Designing a minibinder against a Chitinimonas acetyltransferase

The target is an acetyltransferase (GNAT) family protein from Chitinimonas.

Target sequence: MSIRLERIISPSAAQLAELYAVCSQAPNYWQLTEGKLLPGKAAIAGWFDGSELPVGRKPDDQQIYGVRLGAELIGMVMALRGWRYPEQTMIGLLLLSERWQGKGLGRAVYEAIEGIIRSWPGMRVVRIGIIASNTPAFPFWHRMGFRETGERRRDLSFLADTILLEKPL

Starting binder sequence: MRVNWEELSEEDKEALERLIKELEENGKPLLADMLRRVLAGKASYSAMFAMPPEDEALMSVAFEILERYFREKRAAAAR

Nothing here has been tested in an assay: all structures and effects on binding are a model's predictions.

1. What happens when the starting binder takes Glu56Leu, Glu67Gln and Arg74Val? It ranks about the same, so the starting design remains the parent, the best so far. These helix 4 swaps remove Glu56's salt bridges to target Arg84 and Arg153, loosen Glu67's contact with target Leu156, and end Arg74's hydrogen bonds to the target backbone. Binder Phe49 gains a backbone hydrogen bond to target Arg84, which may offset some of the loss.

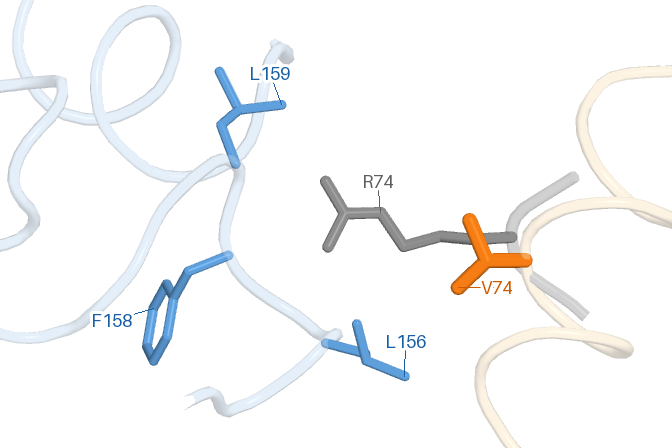
Arg74Val, with the old side chain in gray, the new one in orange, and target Leu156, Phe158 and Leu159 in blue. Only one of the repeated predictions is pictured each time, with dashes for its possible hydrogen bonds; some don't hold up in repeat predictions, and the text doesn't count them.

2. How does Phe70Val fare on its own? It ranks better and becomes the parent. Both side chains rest against target Leu156 from helix 4, so a compact hydrophobic group may fit beside that leucine more easily than a ring. The contacts do not explain the gain, since binder Met1 loses its contact with target Ser157 and binder Ala50 its backbone hydrogen bond to target Arg84.

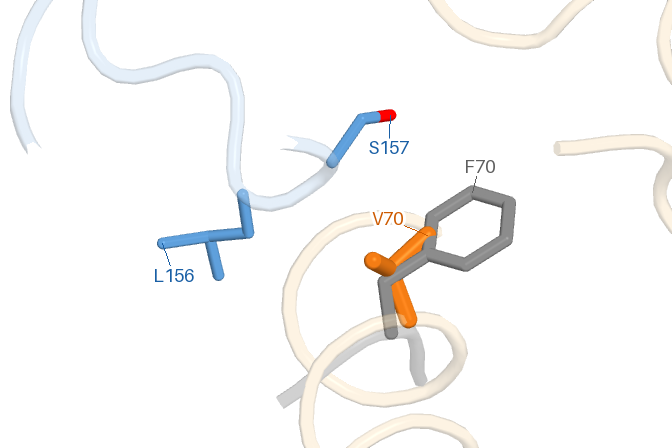
Phe70Val beside target Leu156 and Ser157.

3. What comes of combining Met34Phe, Met51Leu and Asp55Glu? The trio is expected to enhance affinity and is carried forward. In helix 2, Met34 lies against target Val55, while phenylalanine covers target Pro54 too. Loop position 51 keeps its backbone hydrogen bond to target Arg84, and position 55 has no lasting contact either way. Wider coverage of the nonpolar patch is a plausible cause, though no swap is tested alone.

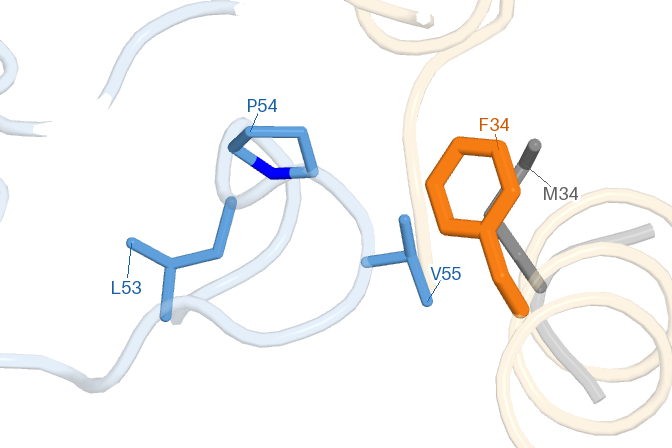
Met34Phe with target Leu53, Pro54 and Val55.

4. Do the loop swaps Ser44Thr and Pro52Lys change anything? The design ranks better, and both join the parent. Threonine keeps the backbone hydrogen bond to target Ser51 and, with an extra methyl group, also nestles against that residue. Lysine lies along target Arg84 and Tyr85, where proline meets just Tyr85. Either addition could outweigh the lost hydrogen bond between binder Glu54 and target Tyr85.

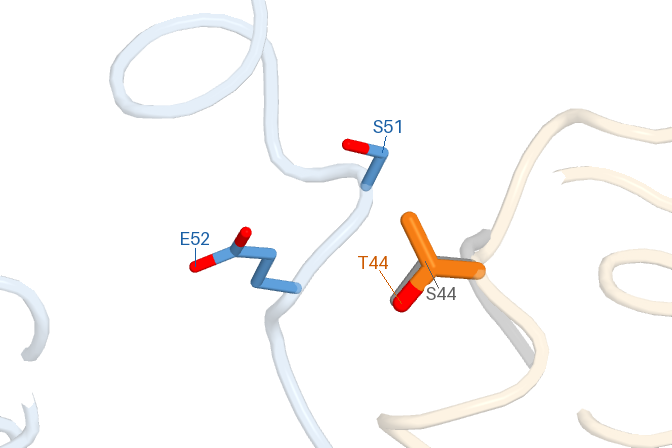
Ser44Thr next to target Ser51 and Glu52.

5. Where do Leu30Glu, Ala47Ile and Glu67Asp leave the design? It comes out about level with the parent, which stays. In helix 3, isoleucine extends alanine's contact with target Glu52 to Leu53 and Pro54. The shorter Asp67 still meets target Leu156 but loses the parent's salt bridge to target Arg154, and position 30 only grazes target Val55 in either form. Gains and losses may cancel, or each may matter little.

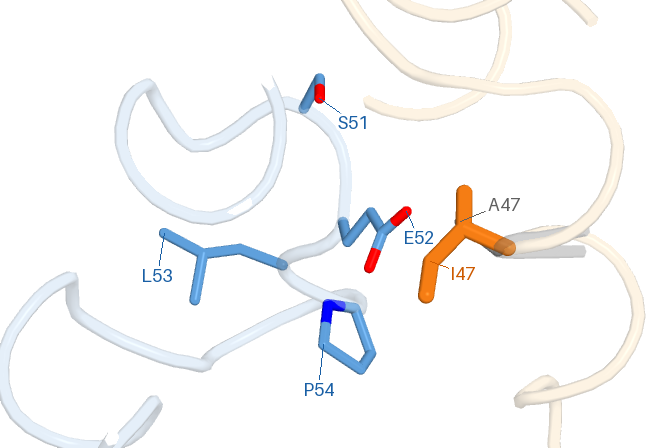
Ala47Ile among target Ser51, Glu52, Leu53 and Pro54.

6. What if Phe63Leu is paired with Glu67Asp? The pair ranks worse and is dropped. Asp67 again lacks the salt bridge to target Arg154 and now only brushes target Leu156, while binder Arg74 loses a hydrogen bond to the backbone of target Ser157. Position 63 has no stable target contact before or after, so any effect there is probably indirect, perhaps through the seating of helix 4.

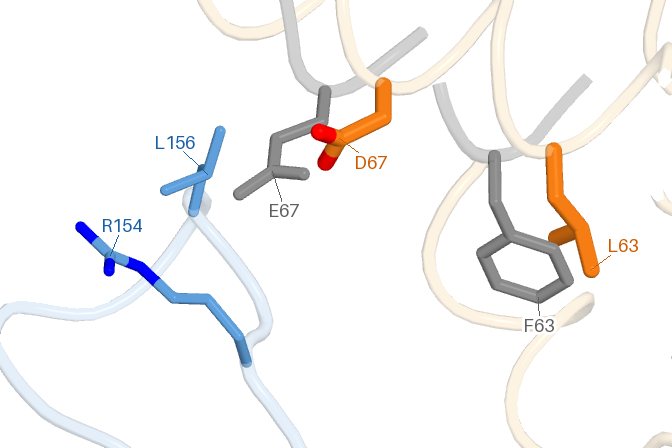
Glu67Asp and Phe63Leu, shown with target Arg154 and Leu156.

7. How does the binder respond to Thr44Leu, Glu54Met and Arg71Leu? These swaps are expected to reduce affinity, and the parent stands. Leu44 keeps threonine's contacts and adds target Glu52, Leu71 stays against target Leu156 without placing a positive charge near target Arg154, and Met54 gives up a faint contact with target Tyr85. Those changes look mild, but binder Ser46 loses its hydrogen bonds to target Asp155 and Ser157, which may be the real cost.

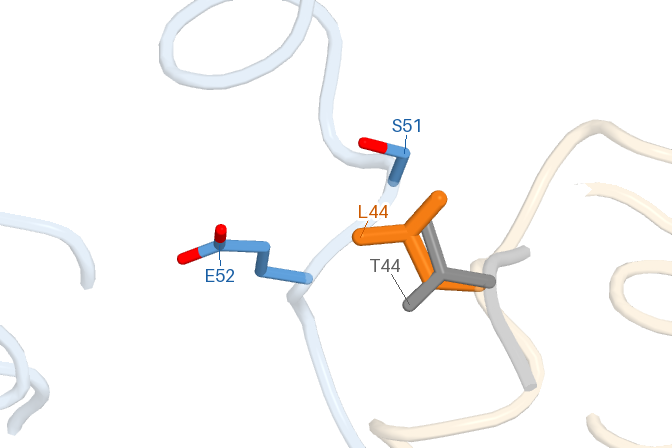
Thr44Leu alongside target Ser51 and Glu52.

8. What do Leu30Phe, Ala47Ser and Val70Ser do together? They rank far worse and are discarded. The binder can no longer be placed reliably on the target, so its new contacts are unknown. In the parent, Leu30 skims target Val55, Ala47 sits against target Glu52 and Val70 against target Leu156. Making the last two polar may weaken that packing, though the bulkier ring at position 30 could also contribute.

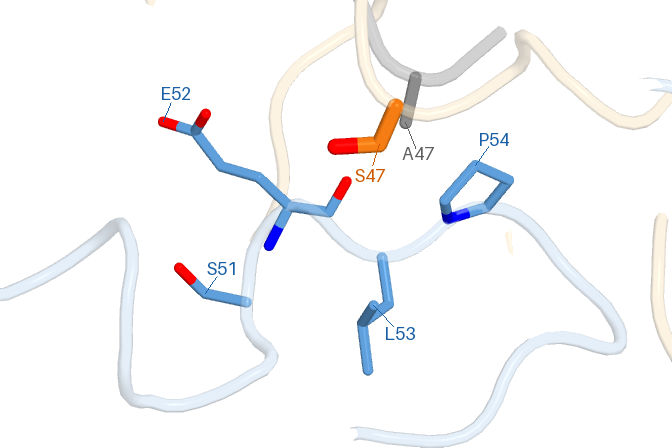
Ala47Ser, with target Ser51, Glu52, Leu53 and Pro54 drawn.

9. What is the effect of Phe49Glu, Val70Arg and Arg71His? A large drop in affinity is predicted, so the parent is retained. Phe49 in helix 3 lies across target Arg153, Arg154 and Asp155; glutamate loses that packing and brings a negative charge close to Asp155. Arg70 trades contact with target Leu156 for a salt bridge to the same aspartate, and His71 holds no steady contact. Binder Ser46's hydrogen bonds and Glu67's salt bridge also disappear. The new charge pair apparently cannot repay so many losses.

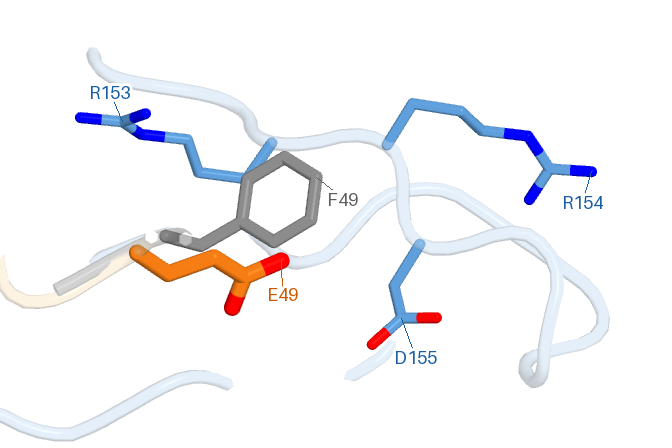
Phe49Glu near target Arg153, Arg154 and Asp155.

10. How do Arg2Tyr and Leu51Ser compare with the parent? The ranking hardly moves, and neither is kept. Near the binder's N terminus, tyrosine preserves arginine's hydrogen bond to target Ser51 and leans against that residue, but forfeits the salt bridge to target Asp49. Position 51 bonds to target Arg84 through its backbone, which may be why serine can stand in for leucine. Binder Glu56 also regains a salt bridge to that arginine.

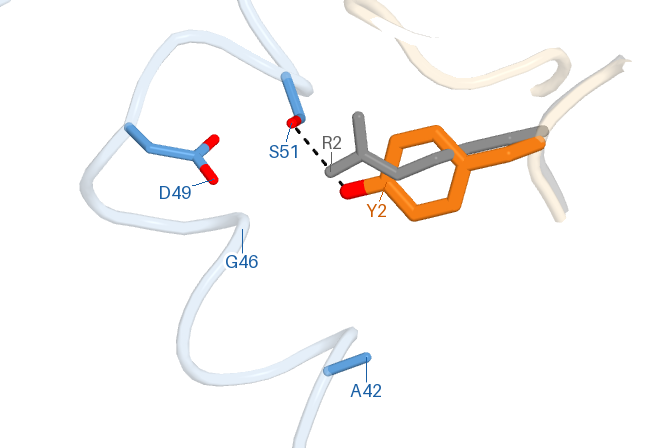
Arg2Tyr with target Ala42, Gly46, Asp49 and Ser51.

11. What does Glu67Asp do by itself? Predicted affinity is essentially unchanged, and the parent stays. Aspartate keeps the contact with target Leu156 and loses the salt bridge to target Arg154, while binder Tyr45 picks up contact with Leu156 and binder Arg71 no longer sits close to Arg154. The bridge thus seems dispensable, which points to Phe63Leu, alone or in combination, as the trouble in round 6.

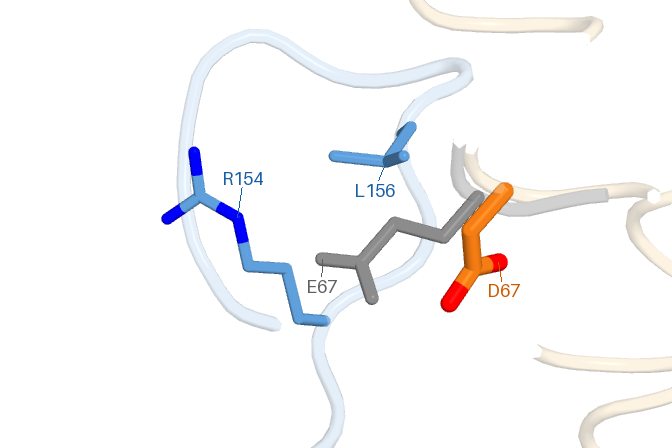
Glu67Asp beside target Arg154 and Leu156.

12. And Leu30Glu alone? It ranks on a par with the parent and is not adopted. Leucine and glutamate both make only glancing contact with target Val55, and no other contact changes. This helix 2 position probably lies at the rim of the interface, where a charge can stay in water.

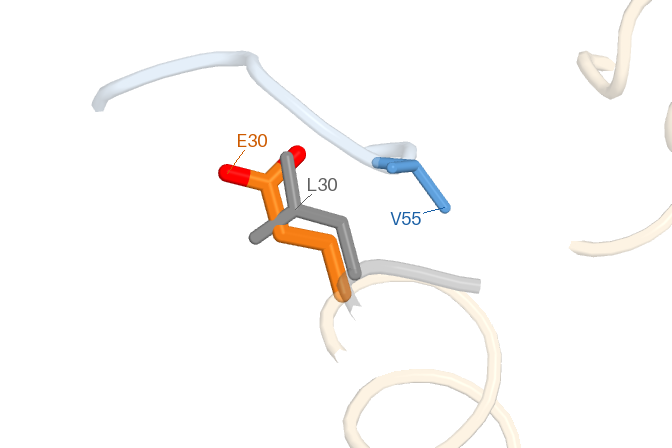
Leu30Glu near target Val55.

13. Does Pro53Ala make a difference? No clear one emerges in the ranking, so proline stays. At the start of helix 4, either residue just brushes target Tyr85. Proline's rigid ring appears unnecessary for holding this part of the binder in place.

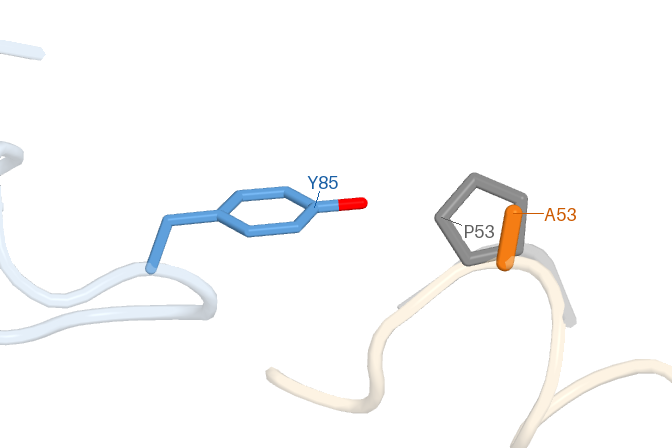
Pro53Ala next to target Tyr85.

14. What follows from Arg37Leu, Leu51Arg and Glu67Arg? The design ranks far worse and is set aside, with no dependable bound arrangement to inspect. In the parent, Arg37 in helix 2 lightly touches target Gly50 and Leu53, Leu51 bonds to target Arg84, and Glu67 pairs with target Arg154. Both new arginines would therefore sit near target arginines. Repulsion is a reasonable guess, but a role for Arg37Leu cannot be excluded.

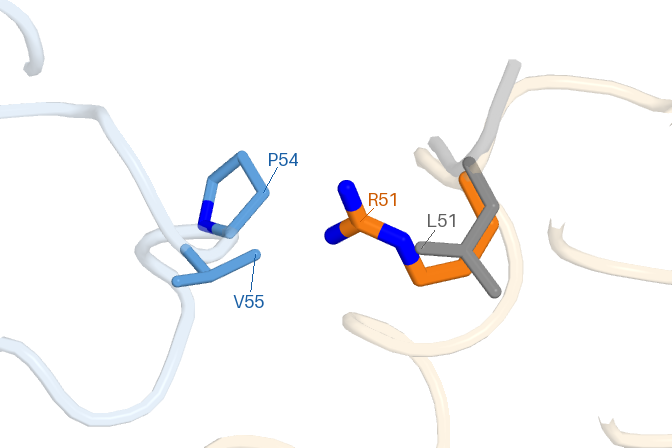
Leu51Arg, shown with target Pro54 and Val55.

15. How does the single swap Phe49Ile turn out? It is expected to reduce affinity sharply, and phenylalanine stays. Isoleucine still contacts target Arg153 and Asp155 but leaves Arg154, and its backbone hydrogen bond shifts from target Arg84 to Arg153. Binder Arg74 also loses its bond to the backbone of target Ser157. Hydrophobic character alone seems insufficient here: a broad, flat ring probably spans this stretch as a branched side chain cannot.

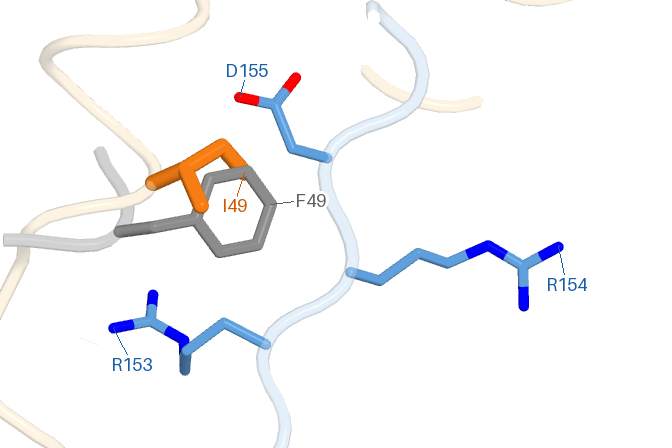
Phe49Ile with target Arg153, Arg154 and Asp155.

The best design overall is the parent from round 4, which carries Met34Phe, Ser44Thr, Met51Leu, Pro52Lys, Asp55Glu and Phe70Val. It ranks far better than the start, and its interface is predicted with confidence.

Final binder sequence: MRVNWEELSEEDKEALERLIKELEENGKPLLADFLRRVLAGKATYSAMFALKPEEEALMSVAFEILERYVREKRAAAAR

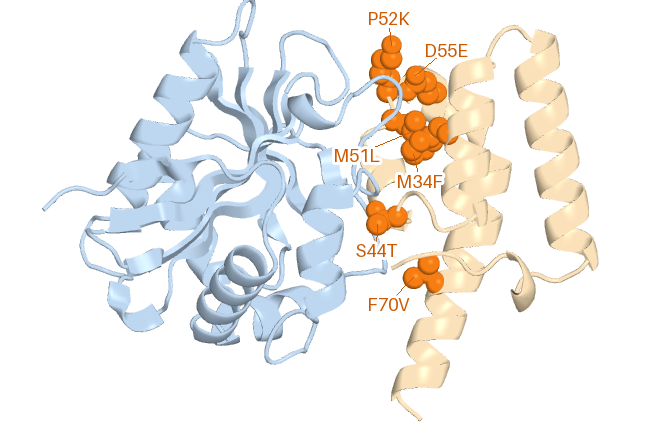
The final complex, with the target in pale blue, the binder in pale orange and the side chains that differ from the start as orange spheres.

What does this target want from a binder? The predictions most clearly favor phenylalanine at binder position 49, across target Arg153 to Asp155, and a compact hydrophobic residue such as valine at 70, against target Leu156. They also appear to favor keeping the hydrogen bonds from binder Ser46 to target Asp155 and Ser157, and from binder Arg74 to the nearby target backbone, although round 1 tolerates losing that arginine.

On the evidence of grouped swaps, the predictions favor an aromatic residue at binder position 34 by target Val55, threonine at 44 by target Ser51, and lysine at 52 along target Arg84 and Tyr85. Small nonpolar residues complete the modelled interface, with binder Ala47 against target Glu52 and binder Ala50 against target Pro54 and Trp83. Binder positions 30 and 53 tolerate glutamate and alanine respectively, and 67 accepts either acid.

The predictions argue against isoleucine at 49. Less certainly, because the swaps come in groups, they disfavor an acid at 49, a polar or charged residue at 70, trimming binder Phe63 to leucine, and arginines at 51 and 67, close to the target's own positive charges.